Client: The target is an N-acetyltransferase domain-containing protein from Gammaproteobacteria.

Its sequence: MKAIDLPDGLGLRMETASDRPFISSLFHQVRSHFYLAEQESDYIHQVIDHQLELQTQGYGNQAPNAVSMIILKTGTPIGRIVLDFGNNIAHLLDIALIQEVRNKGYGTSVIQAIQHVAQKQMLPVGLSVEHQNPTAKSLYQTLGFRPVERTATHDFMMWYPIPC

The starting minibinder, 75 residues long: MSEAEKRAKRRARARGDVDISDPEPARVFAEYARRIERARRDPRRRARLYRQLWRFARENLTPEGKLEFLAYALL

Structure prediction before any mutation:
């Protein structure tokens, strides 16, 4: 099996080393607001590349069993999702889509698939969302996530499976 | 078979758990799938079996095998 088929031509496959250029491009698109700072663009580019490196190292140290997957639309990469199904909680560590496909319900469909898998395990799902991203927070709330902890920069939100 | 493997096999048998001391992936998946189906009226047991199968996949399988768990759980 090379990919999971989801509704509407969406799919998931495991990330490979050949995806590095796509992931780097995706990381920069998500952080395009960094270029509003009064700094040289080469420096901003290096900061974003370093953040990708730190994210990769952080998963290896604290979530060594995280699963990184490429989100597909009709076989074409459109995004990335990083998951950790732990013993007591599933963490949605990262989800990102390329700008061209945002606001089409694709993120919703992928998160709902993850909620379905978590429901089978009777695991809650947790995620962090920046305070400055109310669109994502609203989407998560519509999907049944609720804020449970607030930091200076993020809300930690939880979705709980339906009890049996 | 090492002594550690023999002990793990005895403990799994005593608990009624799937024997993973010989972790041949197709056998382990088939055993979990059968137990999950038999537990269709016991949601807590089904959930425990899904969590055990994921743990097996995480620790013993290639990236493709982990994807196979996700596909199975989506059914």
């Amino acid at each position: 099996m090379k990919a999971i088929d989801l509704p509407d031509g969406l799919g998931l496959r495991m990330e490979t080393a050949s995806d590095r250029p796509f992931i780097s491009s995706l990381f920069h698109q998500v952080r395009s607001h960094f270029y509003l700072a009064e700094q040289e663009s080469d420096y901003i580019h290096q900061v974003i590349d370093h953040q990708l490196e730190l994210q990769t190292q952080g998963y290896g140290n604290q979530a060594p069993n995280a699963v990184s997957m490429i989100i597909l639309k009709t076989g074409t990469p459109i995004g990335r999702i990083v998951l950790d199904f732990g013993n007591n909680i599933a963490h949605l560590l990262d989800i990102a889509l390329i700008q061209e496909v945002r606001n089409k319900g694709y993120g919703t469909s992928v998160i709902q698939a993850i909620q379905h898998v978590a429901q089978k395990q009777m695991l809650p799902v947790g995620l962090s969302v920046e305070h400055q991203n109310p669109t994502a927070k609203s989407l998560y709330q519509t999907l049944g996530f609720r804020p449970v902890e607030r930091t200076a920069t993020h809300d930690f939100m939880m979705w709980y499976p339906i009890p049996c | 078979m090492s002594e550690a493997e023999k002990r793990a096999k005895r403990r799994a048998r005593a608990r009624g758990d799937v024997d993973i001391s010989d972790p041949e992936p197709a056998r382990v998946f088939a055993e979990y799938a059968r137990r999950i189906e038999r537990a269709r009226r016991d949601p807590r047991r089904r959930a425990r079996l899904y969590r055990q199968l994921w743990r097996f996949a995480r620790e013993n399988l290639t990236p493709e095998g982990k994807l196979e768990f996700l596909a199975y759980a989506l059914l």

Where does it sit?

Consultant: It is modelled with helices 3 and 4 against a site made of target strands bearing Ile4, Met14, Met69 and Phe85, a helix bearing Val117, Lys120 and Gln121, and nearby loops. All structures and outcomes here come from comparing computed interfaces, with nothing measured. Each trial makes swaps in the binder and is judged against the reference, the best design so far.

Client: Trial 1 is Ala47Asp with Leu67Glu. Is predicted binding up, down or flat?

Consultant: Far down, so the start remains the reference. Ala47 in helix 3 rests against the target's Gln121 and Met122, and Leu67 in helix 4 against its Ala3, Ile4, Arg13 and Met14. The variant has no reliable placement. Burying carboxylates where nonpolar groups sat is a plausible cost.

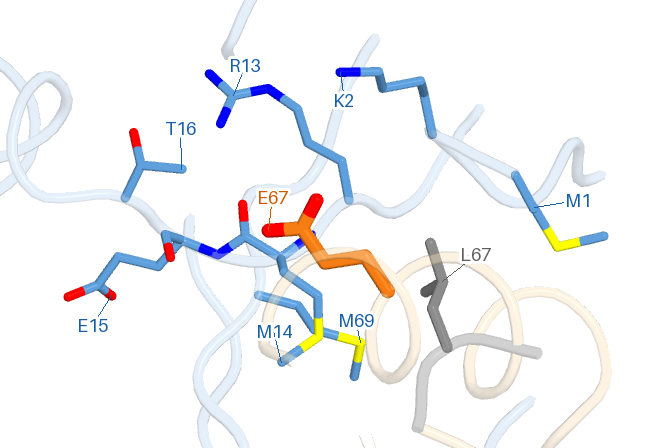
Leu67Glu overlaid on the earlier pose, with the old side chain gray, the new one orange and target residues, including Arg13, Met14 and Met69, blue. Only one of the repeated predictions is pictured each time, with dashes for its possible hydrogen bonds; a bond that most other predictions lack is treated as absent in the text.

Client: How would you categorise Pro43Leu with Ala47Met?

Consultant: Affinity-neutral in the prediction, and neither is kept. In helix 3, Leu43 touches the target's Cys164 as proline did. Met47 keeps the target's Met122 and trades Gln121 for Lys120 and Cys164. This edge seems to tolerate larger nonpolar groups without rewarding them.

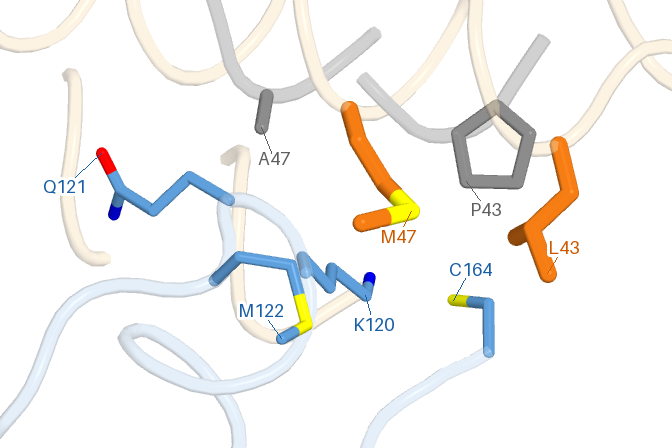
Ala47Met and Pro43Leu beside target Lys120, Gln121, Met122 and Cys164.

Client: Does Arg51Tyr with Arg58Phe make a weaker or stronger partner?

Consultant: Much weaker, the prediction suggests. In helix 3, Arg51 hydrogen-bonds to the target's Gln121 backbone, and Arg58 lies against its Asn65. The variant docks differently, with Tyr51 near target Phe34 and Tyr43, and Phe58 on target His50. The arginines may help specify the original placement.

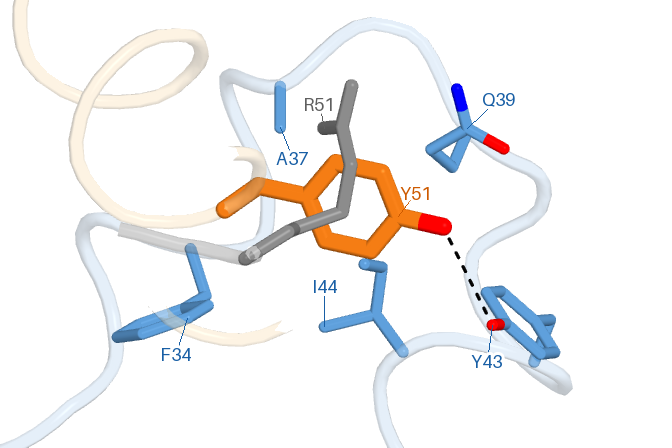
Arg51Tyr with the old binder overlaid on the new pose, near target Phe34, Tyr43 and Ile44.

Client: Ala73Phe with Leu75Gly: up, down or flat?

Consultant: Predicted binding is sharply down. Phe73 in helix 4 keeps alanine's contacts with the target's Val117 and Lys120 and adds Gln121, while binder Leu74 loses target His116. Terminal residue 75 only grazes target Lys120 either way. The ring may crowd the helix end, or glycine may loosen it.

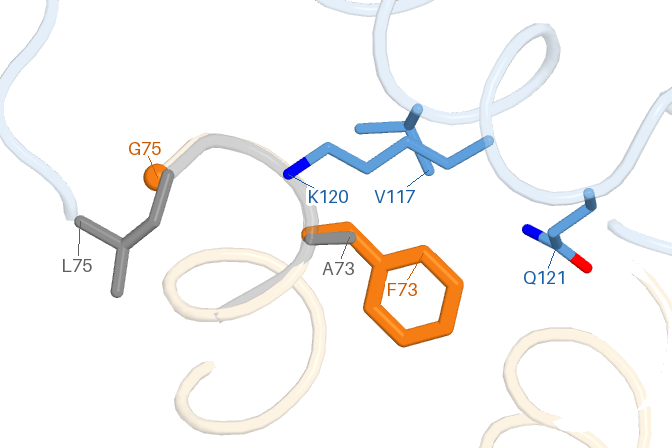
Ala73Phe and Leu75Gly beside target Val117, Lys120 and Gln121.

Client: Which category fits Arg44Ile with Ala71Trp?

Consultant: Strongly affinity-reducing, as modelled. Arg44 only brushes the target's Met122, whereas Ala71 in helix 4 sits against its Ile4. No dependable pose emerges, perhaps because tryptophan cannot fit a space suited to a methyl group.

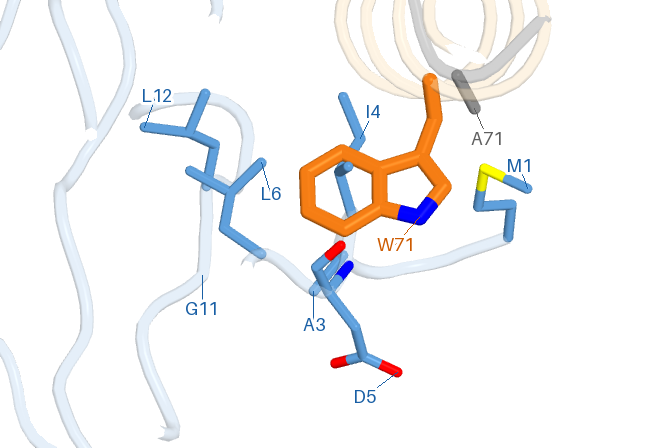
Ala71Trp overlaid on the earlier pose, near target Ile4, Leu6 and Leu12.

Client: Is the Pro63Ile and Ala73Thr variant weaker or stronger?

Consultant: Far weaker, by prediction. Pro63, early in helix 4, contacts the target's Met14, and Ala73 its Val117. The variant cannot be placed with confidence. Both new side chains branch close to the backbone, which might disturb the helix or its fit.

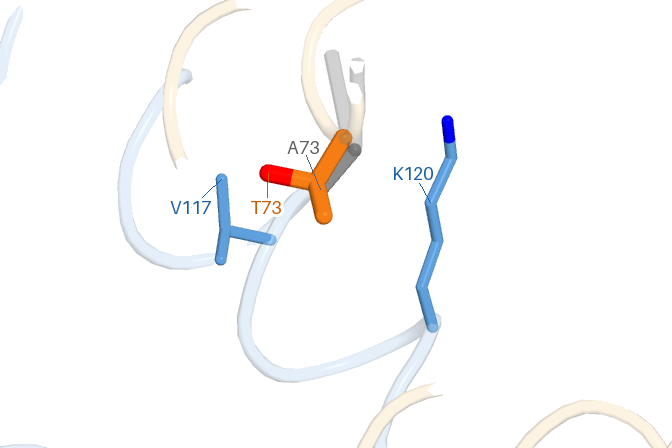
Ala73Thr beside target Val117 and Lys120.

Client: Which way does binding go with Pro63Val and Leu74Trp?

Consultant: Steeply down in the prediction. Leu74 in helix 4 nestles among the target's Ile4, Ala113, His116 and Val117, and the variant finds no convincing pose. Tryptophan may overfill that hollow, although losing the binder's Pro63 could also matter.

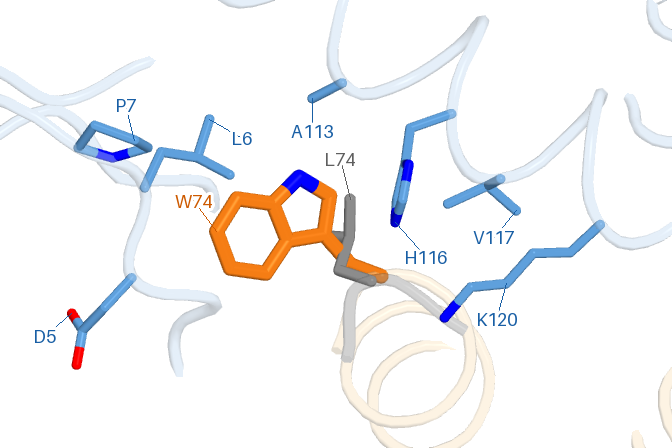
Leu74Trp among target Leu6, Ala113, His116 and Val117.

Client: How do you classify Asp19His with Leu67Phe?

Consultant: Affinity-enhancing, as computed, and both enter the reference. Phe67 keeps leucine's contacts with the target's Ile4, Arg13 and Met14, drops Ala3, and adds Met1, Leu12 and Met69. Binder Glu64 replaces Pro63 against target Met14. Loop residue 19 has no lasting contact before or after. Fuller packing of a hydrophobic patch by the ring is the likelier explanation, though the swaps are not separated.

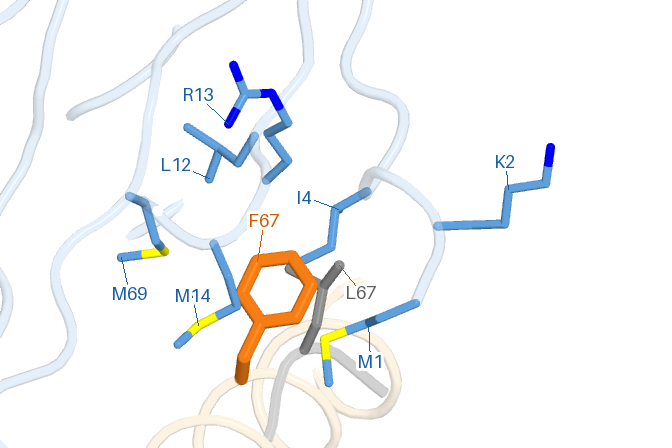
Leu67Phe among target Ile4, Leu12, Arg13, Met14 and Met69.

Client: On that reference, is Ala57Leu with Phe67Tyr weaker or stronger?

Consultant: It is expected to be much weaker. Ala57 in helix 3 touches the target's Phe85, while leucine makes no stable contact. Tyr67 keeps most of the ring's packing and hydrogen-bonds to the target backbone at Lys2, Ile4 and Leu12. Binder Trp54 also shifts, losing target Gly86 and Ala90. Leucine may displace helix 3, or the new bonds may not repay stripping water from the hydroxyl.

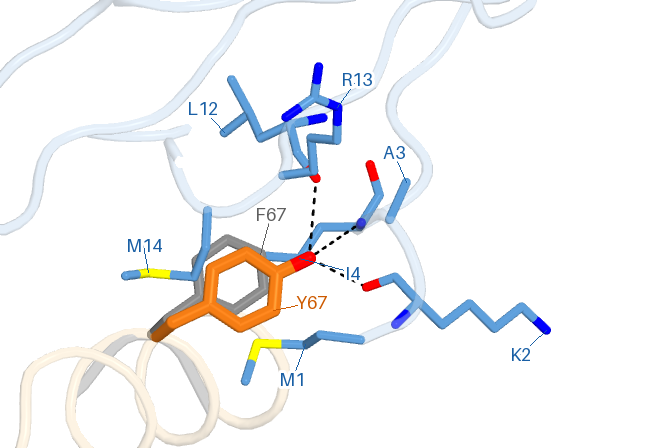
Phe67Tyr beside target Lys2, Ile4, Leu12 and Met14.

Client: Up, down or flat for Arg46Asp with Glu68Phe?

Consultant: Far down, as predicted binding goes. Arg46 in helix 3 lies near the target's like-charged Lys120, and Glu68 in helix 4 hardly reaches its Met1. An acid at 46 might relieve repulsion, yet the variant has no trustworthy pose. These sparse contacts do not explain the loss.

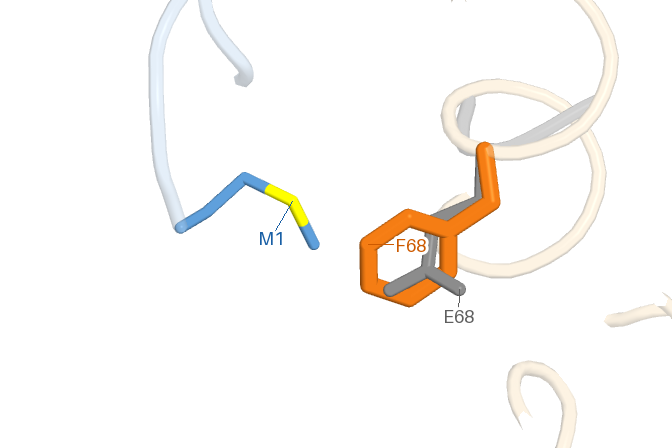
Glu68Phe beside target Met1.

Client: What category does Arg13Tyr with Glu59Asp fall into?

Consultant: Predicted affinity-enhancing, so both join the reference. Neither binder position, 13 in helix 1 or 59 in helix 3, holds a steady target contact before or after. Binder Arg55 gains a hydrogen bond to the target's Asn87 backbone. The effect may be indirect, and neither swap can be singled out.

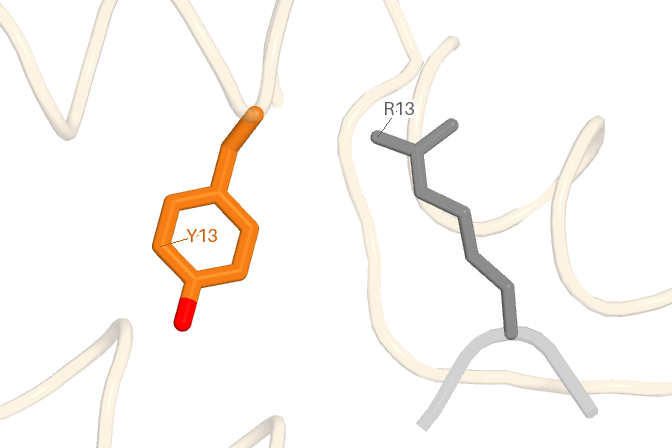
Arg13Tyr with the old binder overlaid on the new pose and no target residue close enough to draw.

Client: Does Trp54Thr with Arg55Thr weaken or strengthen that design?

Consultant: It greatly weakens modelled binding. In helix 3, Trp54 spans the target's Phe85, Ala90, Gln121 and Leu123 and hydrogen-bonds to its Gly86 backbone, while Arg55 bonds to its Asn87 and Asn88. Thr54 reaches only Phe85 and Gln121, bonding to the latter, and Thr55 just skims Asn87. Threonine seems too short for either job.

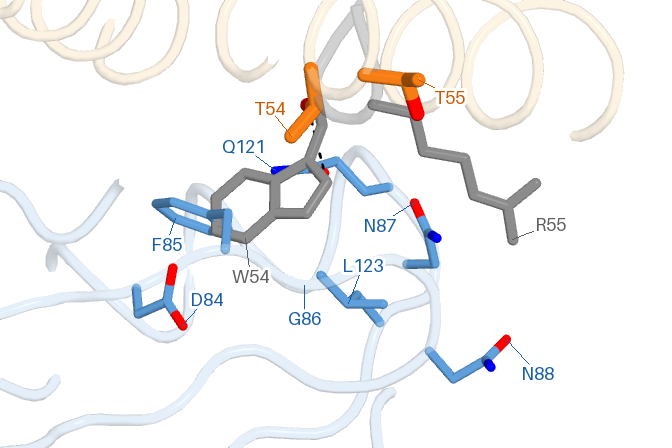
Trp54Thr and Arg55Thr beside target Phe85, Gly86, Asn87, Asn88 and Gln121.

Client: Where does Ala57Leu with Leu70Met send binding?

Consultant: A long way down, by computation. Leu70 in helix 4 meets the target's Met69, Leu83, Phe85 and Val117, and methionine loses Val117. Leu57 again gives up target Phe85, and binder Trp54 again loses target Gly86 and Ala90. That repetition suggests position 57 needs to stay small, though Ala57Leu never appears alone.

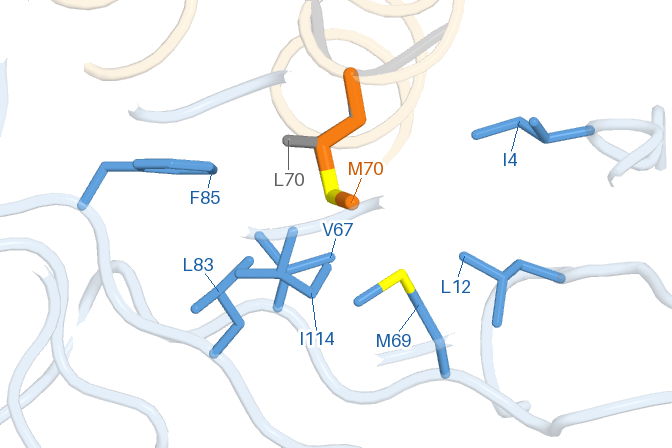
Leu70Met among target Val67, Met69, Leu83 and Phe85.

Client: How would you categorise Trp54Gln with Lys66Tyr?

Consultant: Affinity-reducing, in the prediction. Gln54 keeps the target's Phe85 and Gln121 but loses Ala90, Leu123 and the Gly86 bond. Lys66 in helix 4 lies along target Asn65, Val67 and Phe85, whereas tyrosine retains only Val67. Binder Arg55 also loses its hydrogen bonds. Both replacements appear to cover the site less fully.

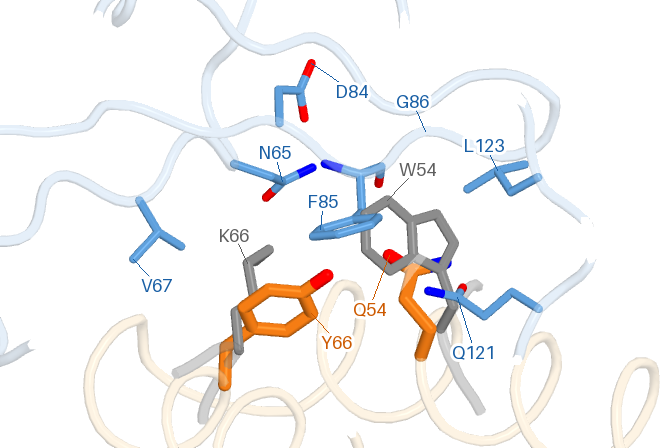
Trp54Gln and Lys66Tyr near target Asn65, Val67, Phe85 and Gln121.

Client: Is Ala47Tyr with Arg51Phe a weaker or stronger partner?

Consultant: Weaker, it appears from the model. Tyr47 exchanges the target's Gln121 for Lys120, Met122 and Cys164. Phe51 lies against target Gln121 and Leu123, but its ring cannot reproduce arginine's hydrogen bonds to the Gln121 and Met122 backbone. The added packing probably fails to compensate.

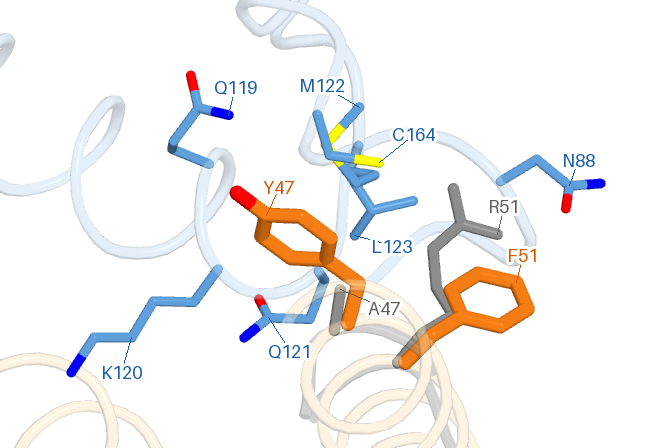
Arg51Phe and Ala47Tyr beside target Lys120, Gln121, Met122, Leu123 and Cys164.

Client: Arg46Met with Phe69Trp: up, down or flat?

Consultant: Predicted binding is down. Residue 46 scarcely meets the target's Lys120 in either form. In helix 4, Trp69 keeps target Phe85 and adds Val117 and Gln121, but neighbouring Leu70 loses target Leu83 and Phe85 while gaining Ile4. The larger ring may win its contacts at its neighbour's expense.

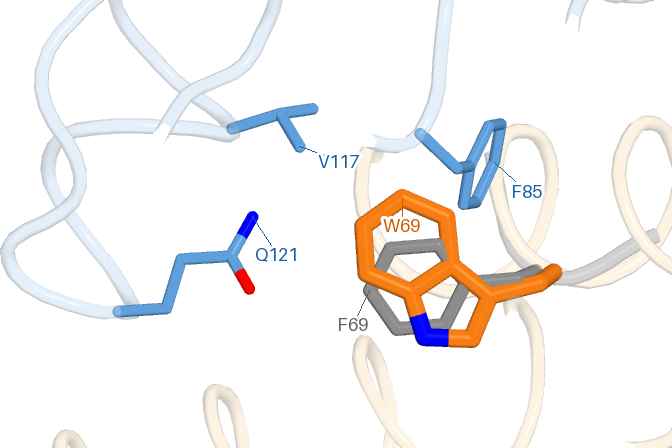
Phe69Trp beside target Phe85, Val117 and Gln121.

Client: Which class fits Ala73Glu with Leu75Ala?

Consultant: Heavily affinity-reducing, as computed. Glu73 retains the target's Val117 and Lys120 and adds a hydrogen bond to its Gln121. Residue 75 loses its backbone bond to target Lys120. Placing a charge beside valine, or loosening the binder's tail, could outweigh the new bond.

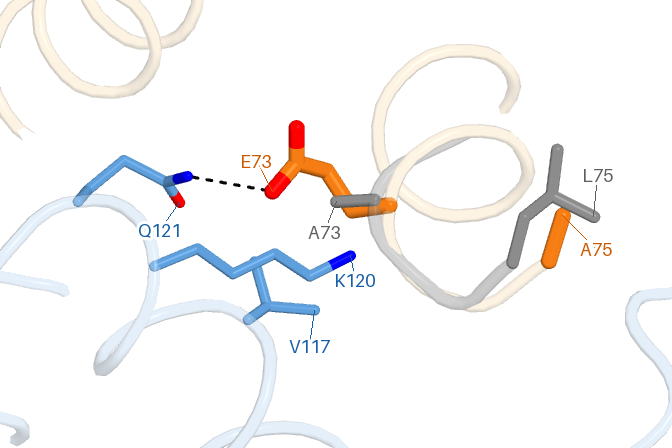
Ala73Glu and Leu75Ala beside target Val117, Lys120 and Gln121.

Client: Weaker or stronger with Lys66His and Leu74Tyr?

Consultant: Far weaker is the prediction. With no credible pose, there are no new contacts to interpret. Tyrosine, like tryptophan earlier, may be too bulky for leucine's place by the target's Ala113 and Val117, and histidine may lack lysine's reach across its Asn65, Val67 and Phe85.

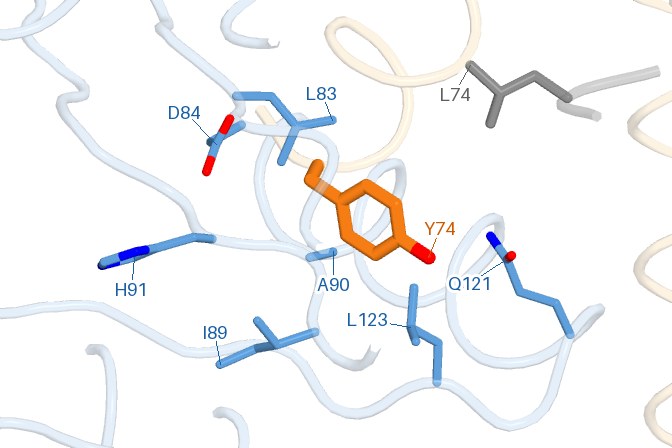
Leu74Tyr overlaid on the earlier pose, with target Leu83, Ile89, Ala90 and Leu123.

Client: And which direction for Arg55Met with Pro63Asp?

Consultant: Down, in modelled binding. Met55 cannot make arginine's hydrogen bonds to the target's Asn87 and Asn88, and binder Trp54 loses target Gly86 and Ala90. Residue 63 stays at the fringe of target Met14. Releasing the asparagine loop is a plausible cause, although the proline swap may contribute.

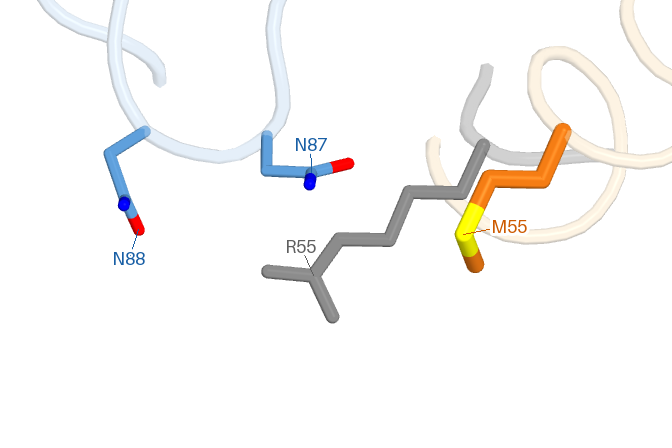
Arg55Met beside target Asn87 and Asn88.

Client: Which design comes out best overall?

Consultant: The one carrying Arg13Tyr, Asp19His, Glu59Asp and Leu67Phe, from trials 8 and 11. Its predicted binding is far better than the start's, and its interface is modelled with confidence.

Its sequence: MSEAEKRAKRRAYARGDVHISDPEPARVFAEYARRIERARRDPRRRARLYRQLWRFARDNLTPEGKFEFLAYALL

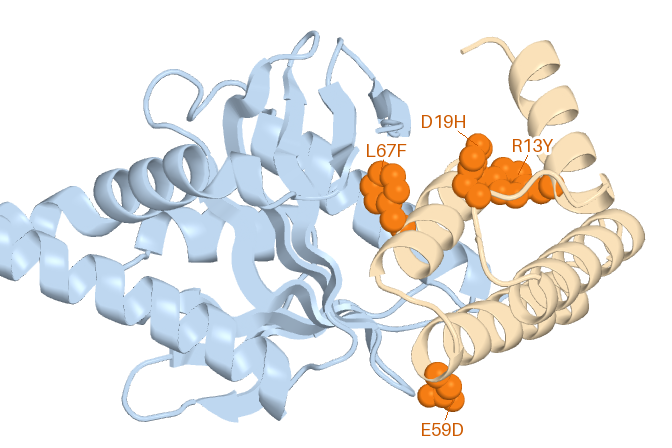
The whole final complex, with the target pale blue, the binder pale orange and side chains that differ from the start as orange spheres.

Client: So what does this target want from a binder?

Consultant: The predictions favor a closely fitted nonpolar face on helix 4. That means phenylalanine at 67 against the target's Ile4, Leu12, Met14 and Met69, leucine at 70 against its Leu83 and Phe85, and leucine at 74 by its Ala113 and Val117. The binder's Lys66 and Phe69 add cover over target Phe85.

On helix 3, they favor side chains with both reach and hydrogen-bond donors: Trp54 by the target's Phe85 and Gly86, Arg51 at its Gln121 and Met122 backbone, and Arg55 at its Asn87 and Asn88. Small alanines suit binder positions 57, 71 and 73.

Because the swaps come in pairs, each preference is an inference. With that caution, the predictions argue against an acid at binder position 67, large rings at 71 or 74, extra bulk at 57 or 73, replacing Pro63, and giving up Trp54 or the hydrogen-bonding arginines. They favor filling available space while preserving the contacts that neighbouring residues already make.